Designing a minibinder against a PRC-barrel domain protein

The site on this PRC-barrel domain-containing protein from Croceibacterium posed a problem of mixed chemistry. Leucine, valine and methionine side chains lay among charged groups and exposed backbone, so a binder had to cover nonpolar surface without stranding the polar atoms beside it. All structures and outcomes described here were computed, and none was measured.

The target sequence was: MNFTKALLAAGALSLASASGAAMAQDAAATTEVAAGLTIYGPEGNEVGTIESVADGVATLDTGKHKIGLPLDRFGENAEGQTTIAVGRDQLNTMVDEQLAKAAAELEAVLVAGTPVVDVNGTALGSVGAIEGEDVTVETQWGAFALKKENFLPGQGSVTAQVQADQVKTALGASAEASAS

The starting binder, of 74 residues, was: QNKLKLPKESKNFKELIEELVGIALSFIEDYYLKKGKDLEDALYKFLKKRYGNRESYIKLGMKIYRDFFEKLKQ

Folding the sequences together gives this model.
Amino acid sequence: MNFTKALLAAGALSLASASGAAMAQDAAATTEVAAGLTIYGPEGNEVGTIESVADGVATLDTGKHKIGLPLDRFGENAEGQTTIAVGRDQLNTMVDEQLAKAAAELEAVLVAGTPVVDVNGTALGSVGAIEGEDVTVETQWGAFALKKENFLPGQGSVTAQVQADQVKTALGASAEASAS
Amino acid sequence: QNKLKLPKESKNFKELIEELVGIALSFIEDYYLKKGKDLEDALYKFLKKRYGNRESYIKLGMKIYRDFFEKLKQ
């Protein structure tokens, strides 16, 4: 709530002058966004440093988070510094809040029996044993384990951050070795 | 003891949220606020182009956008 109001108030003033101009006028400011560049907030304080740029998205390292920002998010201040419309603390708070929400959602569904799909939505099987951070997935080819950090919440399911054909190949290879 | 390597394109939970927050913010900016309906369609198309068949990534991005957008409608 508070970061949303602060974003709206600062964003309305800053976005009207900076974001509109940057999007309407010139992508040239965004072409100067490269790895190593220091990014500043609307009040001139350092937000972080660009780690990489790929596929039209810059990865901004705030020291706490590595945040993806489309290249049209960046402006320039009177000192010639490259800027975004939010400060470091506000940006980190927004990420922290979304991480907490998603973690609670995952905890609610990541229980034994929950259907598991791969990154493309292909059915893998179901959640088996959960031991701390280790989650077993039961599949028709056998079982494998992943850390909780490699799952995403879904609607009545979870997504394991793997591909089904890789799982099948790995578990099939293990089964062949044992048979020998 | 079947420790599988993660797919090259996969992100862990934290990495994905970090990326999606930035993308969602770019579609929330005040000058797009009056076009809320169009912004949802535009965000979906952006996420679909970026993530392809990764529907769980797209759905998560859309959910983050809606959370931010609903707070701004106050």
């Amino acid at each position: 709530m508070n970061f949303t109001k602060a974003l709206l108030a600062a964003g309305a003033l800053s976005l009207a002058s900076a974001s509109g101009a940057a999007m309407a006028q010139d992508a040239a400011a965004t072409t100067e966004v490269a790895a190593g560049l220091t990014i500043y907030g609307p009040e001139g304080n350092e937000v972080g440093t660009i780690e990489s740029v790929a596929d039209g998205v810059a990865t901004l390292d705030t020291g706490k988070h590595k945040i993806g920002l489309p290249l049209d998010r960046f402006g320039e201040n009177a000192e010639g510094q490259t800027t975004i419309a939010v400060g470091r603390d506000q940006l980190n708070t927004m990420v922290d809040e979304q991480l907490a929400k998603a973690a609670a959602e995952l905890e609610a569904v990541l229980v034994a029996g929950t259907p598991v799909v791969d990154v493309n939505g292909t059915a893998l099987g179901s959640v088996g044993a959960i031991e701390g951070e280790d989650v077993t997935v039961e599949t028709q080819w056998g079982a494998f384990a992943l850390k909780k950090e490699n799952f995403l919440p879904g609607q009545g399911s979870v997504t394991a951050q793997v591909q089904a054909d890789q799982v099948k190949t790995a578990l099939g290879a293990s089964a062949e070795a044992s048979a020998s | 003891q079947n420790k599988l390597k993660l797919p090259k394109e996969s992100k862990n939970f934290k990495e994905l949220i970090e990326e999606l927050v930035g993308i969602a913010l770019s579609f929330i900016e005040d000058y797009y606020l009056k076009k809320g309906k169009d912004l949802e369609d535009a965000l979906y198309k952006f996420l679909k182009k970026r993530y392809g068949n990764r529907e769980s990534y797209i759905k998560l991005g859309m959910k983050i956008y809606r959370d931010f957008f609903e707070k701004l409608k106050q």

Binder helix 1 ran along target H65, P70, R73 and the helical stretch from M94 to A103. Helix 2 touched target V57, helix 3 paired charges with target E97, K101 and E105, and the N-terminal loop reached target F144 and Q161. Each trial applied swaps to the incumbent, the best design so far, and they were kept only if the prediction improved.

Trial 1, K14→G + K71→R, left predicted binding about the same. In helix 1, glycine gave up most of the lysine's contact with target L99. In helix 3, arginine preserved the positive charge and the salt bridge to target E97, though it no longer rested on target T4.

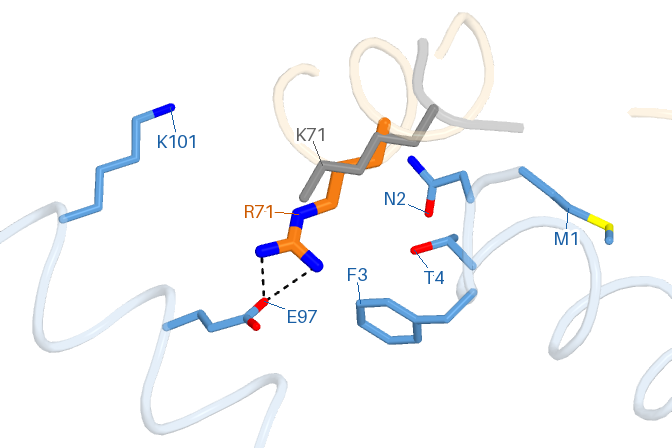
K71→R near target T4, E97 and K101, with the old side chain gray, the new one orange and target residues blue. In every panel, a dashed line is a polar contact in that particular model; some don't hold up in repeat predictions, and the text doesn't count them.

In trial 2, E18→Y + D30→M performed on a par with the incumbent in silico. Both sat in helix 1. Tyrosine kept a hydrogen bond to target H65, lost one to the K66 backbone, and spread its ring onto I67 and V95. Methionine reached target R73, where aspartate had lacked a steady partner, and the binder shifted on the target.

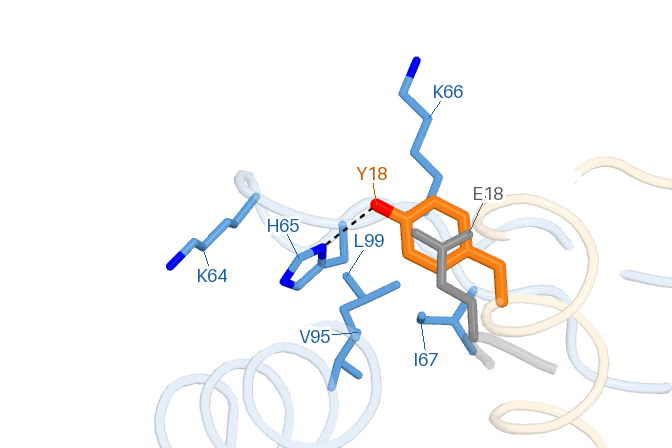
E18→Y beside target H65, K66, I67 and V95.

Trial 3, V21→T + R54→H, was neither favored nor disfavored by the calculation. The more polar threonine in helix 1 stayed against target Q98 but lost V95. Histidine, in the loop before helix 3, retained arginine's contact with target V119 and added a hydrogen bond to N120. Loss and gain may have cancelled.

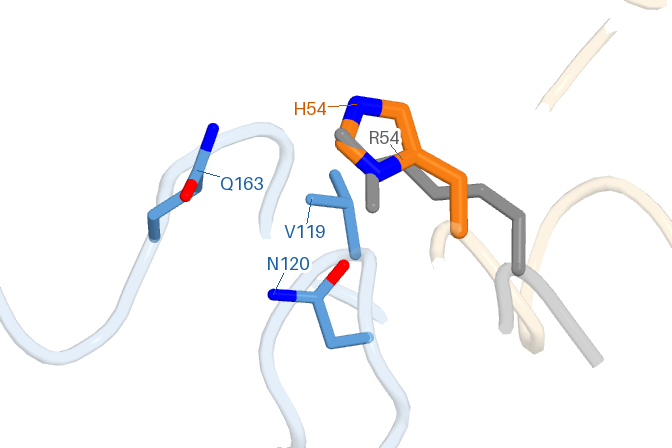
R54→H with target V119, N120 and Q163.

For trial 4, I17→V + I23→L, the predicted effect was neutral. Valine, one carbon smaller, still met target Q98 and L99. Further along helix 1, I23 had only grazed the target, whereas leucine lay against target V57 and P70 and made a backbone hydrogen bond with G68. The closer fit brought no net benefit.

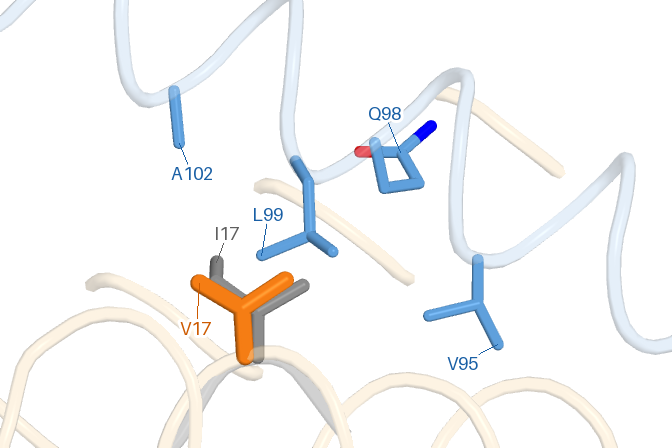
I17→V facing target V95, Q98, L99 and A102.

Trial 5, S10→A + E55→S, came out level by the score. Alanine in the N-terminal loop lost serine's faint contact with target Q161. At the start of helix 3, where glutamate had only brushed target V119, the new serine formed a backbone hydrogen bond with it.

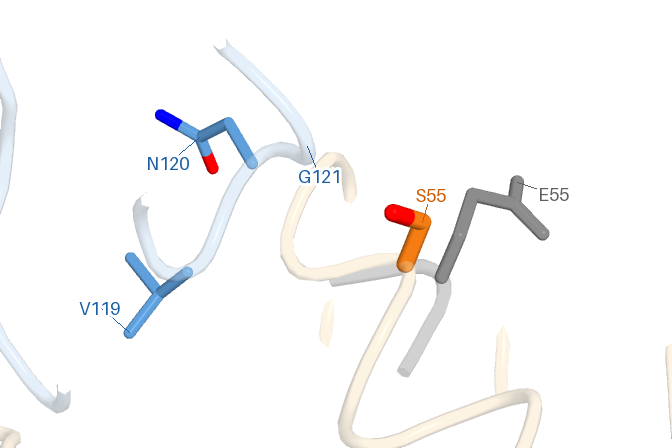
E55→S next to target V119, N120 and G121.

Trial 6, E18→Y + D30→N, was predicted to bind about as well as the incumbent. Tyrosine again traded the bond to the target K66 backbone for contact with I67 and V95 while holding H65. Asparagine, like aspartate, found no lasting partner, which suggested that the exchange at binder position 18 was roughly even.

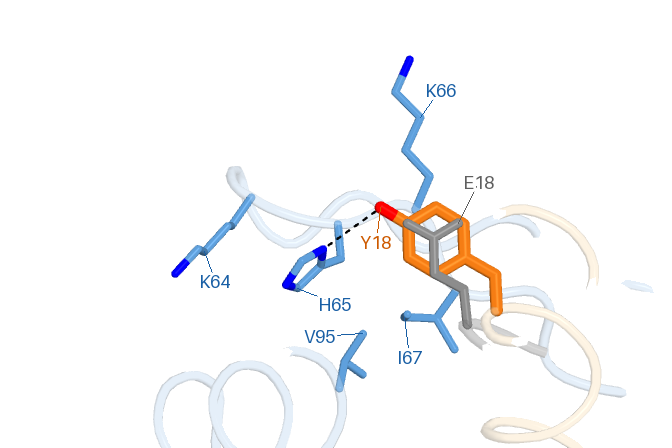
E18→Y among target K64, H65, K66, I67 and V95.

In trial 7, L16→I + D30→E made no appreciable difference in silico. Either isomer at position 16 of helix 1 covered target L152. Glutamate, longer than aspartate, reached target R73 to form a salt bridge. Binder E29 already paired with that arginine, so a second acid may have had little to add.

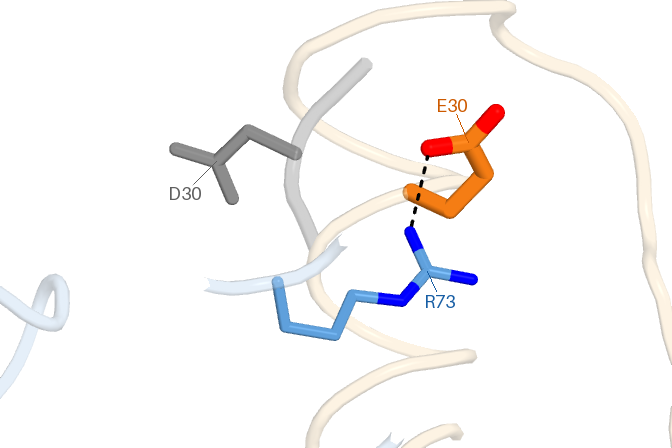
D30→E and target R73, with the old binder laid onto the new pose.

Trial 8, D30→E + F68→Y, underperformed in silico. Glutamate again bridged to target R73. In helix 3, phenylalanine had rested on target M94 and Q98; tyrosine kept Q98 but exchanged packing against M94 for a hydrogen bond to its backbone. Since D30→E had been tolerated in trial 7, tyrosine was the likelier cause, perhaps because its hydroxyl was costly to remove from water.

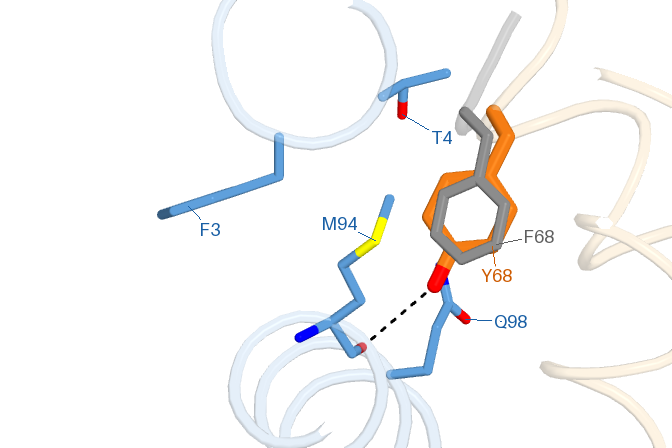
F68→Y near target F3, T4, M94 and Q98.

Trial 9, E29→L + L72→R, matched the incumbent by the score. Leucine in helix 1 gave up the salt bridge to target R73 and the contact with L15, settling against A85 and V86. Arginine at the end of helix 3 lost the old contact with target L8. New nonpolar contact may have offset these losses.

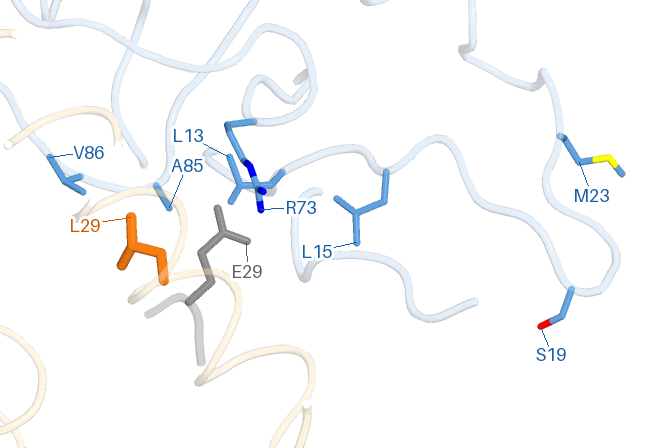
E29→L with target L15, R73, A85 and V86.

The predicted effect of trial 10, E18→N + R54→P, was strongly negative. The shorter asparagine still bonded to the target K66 backbone but lost H65, which both glutamate and tyrosine had reached. Proline kept the contact with target V119, yet its rigid backbone may have strained the binder loop. Either swap could have been responsible, and the starting design remained the incumbent.

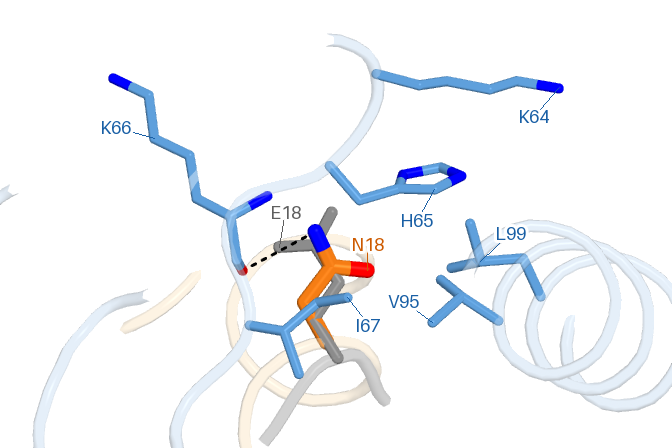
E18→N beside target H65, K66 and I67.

Trial 11, F13→M + S26→A, outperformed the starting design in silico and became the incumbent. At the head of helix 1, flexible methionine kept target A102, L152 and the backbone bond to E149, left A103 and P153, and gained L106 and a bond from its backbone to Q161. Alanine, a good helix former, stayed against target P70 and R73, and its backbone now bonded to R73. Binder I23 also gained a backbone bond with target G68. The helix may have seated better, but neither swap could be credited alone.

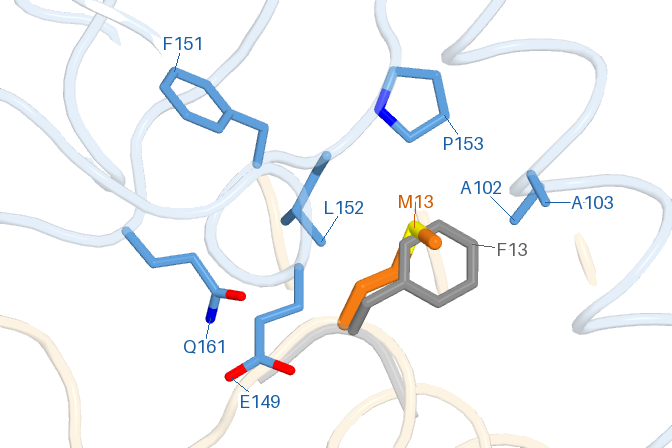
F13→M amid target A102, A103, E149, L152, P153 and Q161.

Trial 12, E9→Y + K71→Y, was predicted to bind worse than this new incumbent. In the N-terminal loop, glutamate had lain against target V119 and Q161, with hydrogen bonds to the Q161 backbone and to Q163. Tyrosine held only Q163. In helix 3, the other tyrosine lost target F3 and the salt bridge to E97. Either loss could have mattered.

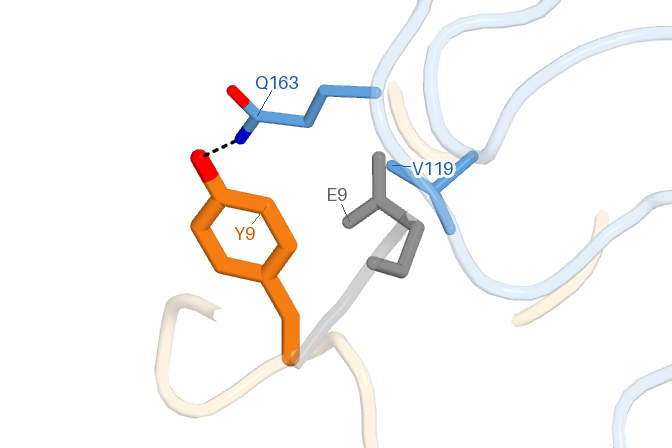
E9→Y near target V119 and Q163, with the old binder laid onto the new pose.

The calculation was indifferent to trial 13, I23→V + D30→F. Valine kept the backbone bond with target G68 and added contact with P70. Phenylalanine leaned on target R73, removing the salt bridge that aspartate made in this incumbent but also its possible repulsion from target D72.

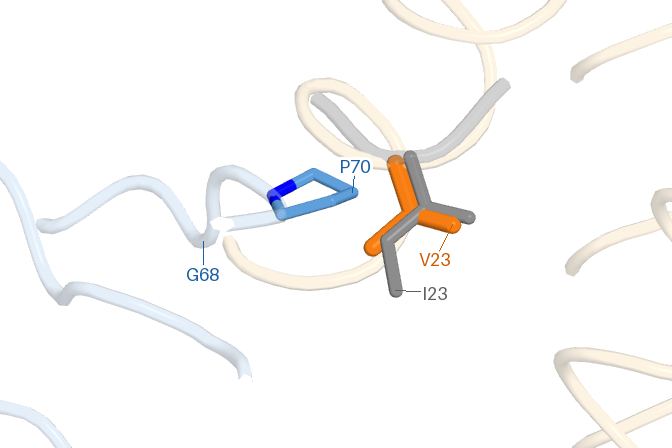
I23→V alongside target G68 and P70.

Trial 14, K14→V + E55→T, had no clear predicted effect. Valine touched target L99 as lysine had, and threonine preserved the incumbent's backbone bond with target V119. Neither contact appeared to need a charged side chain.

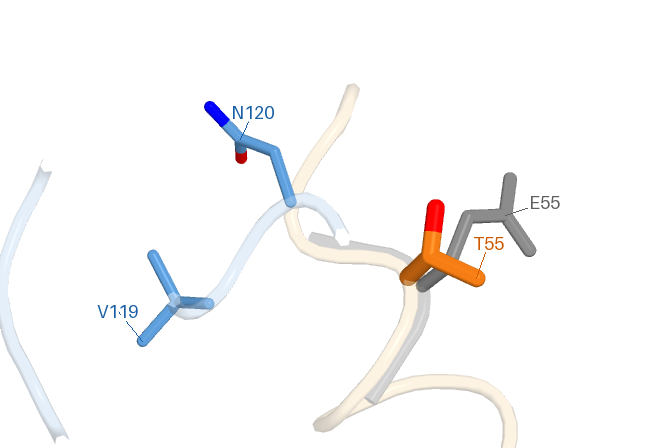
E55→T by target V119 and N120.

Trial 15, E19→D + E55→I, was favored by the calculation, and both swaps were carried forward. Aspartate in helix 1, like glutamate, only skimmed target K66 and G68. Isoleucine kept the backbone bond with target V119 and added packing against N120, which serine and threonine had not provided. Binder F46 also met target P70. The extra nonpolar bulk at position 55 was a plausible explanation, though it was never tested alone.

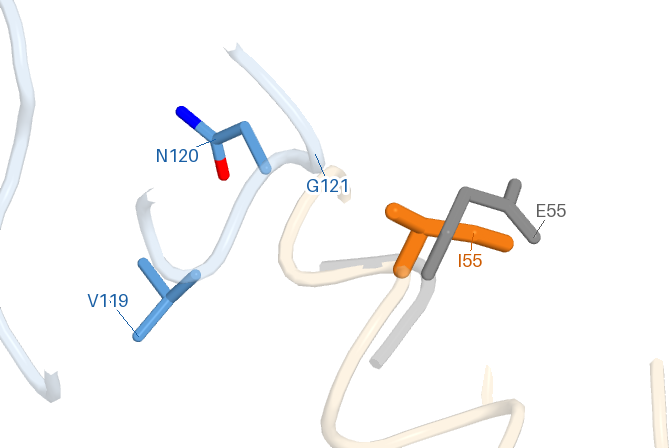
E55→I next to target V119, N120 and G121.

In trial 16, Q1→S + N12→T roughly tied with the updated incumbent in silico. The binder's first residue had no stable contact in either form, and threonine took over asparagine's place against target E149. In the same loop, binder L4 lost target A170 without evident cost.

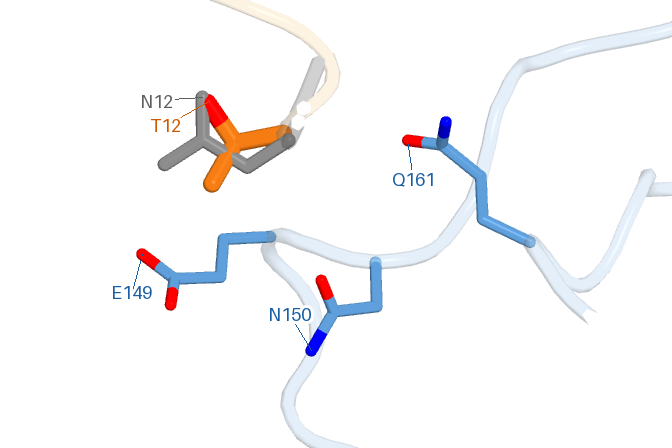
N12→T with target E149, N150 and Q161.

Trial 17, R50→P + Y57→L, was far inferior by the score. Proline lost arginine's contact with target V57 and, lacking an amide hydrogen, may have disrupted helix 2. In helix 3, tyrosine had spanned target V119, L152 and Q161 and hydrogen-bonded to Q161, whereas leucine scarcely reached L152. The binder shifted and its N-terminal loop lost contacts, but the two swaps' shares in the decline could not be separated.

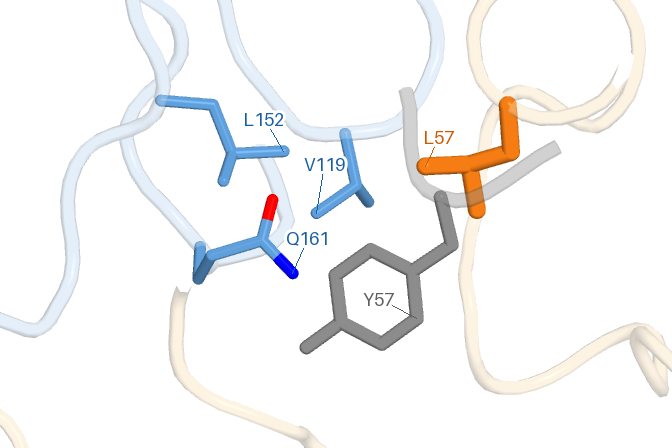
Y57→L facing target V119, L152 and Q161.

The best design overall came from trial 15 and carried F13→M + E19→D + S26→A + E55→I. It was predicted to bind better than the start, and its interface was modelled with confidence.

Its sequence was: QNKLKLPKESKNMKELIEDLVGIALAFIEDYYLKKGKDLEDALYKFLKKRYGNRISYIKLGMKIYRDFFEKLKQ

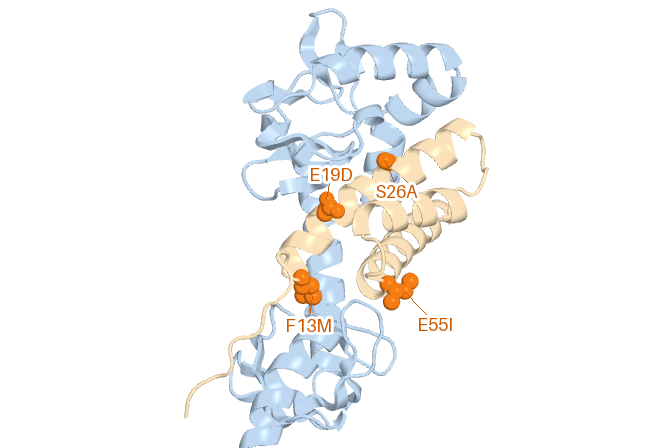
The final complex, with the target pale blue, the binder pale orange and side chains that differ from the start as orange spheres.

The predictions favored a binder with nonpolar side chains along the target's helical surface and hydrogen bonds to its strands and loops. Binder M13, L16, I17, V21, L25 and F68 covered target L152 and the stretch from M94 to L106, while the backbone at binder positions 9, 13, 23 and 55 paired with target Q161, E149, G68 and V119, respectively. Binder E29, K63, D67 and K71 supplied complementary charges. The gains came in pairs: flexible methionine at 13 with small alanine at 26, and branched, nonpolar isoleucine at 55 with aspartate at 19.

The better-performing binders also kept a side chain at 18 long enough to bond with target H65, tyrosine at 57, phenylalanine at 68, glutamate at 9 and a positive charge at 71, although each preference was inferred from paired swaps. Binder positions 14, 23 and 30 tolerated substitution, and added contacts alone often earned nothing. The predictions argued against proline at 50 or 54, shorter side chains at 18 or 57, and tyrosine at 9, 68 or 71.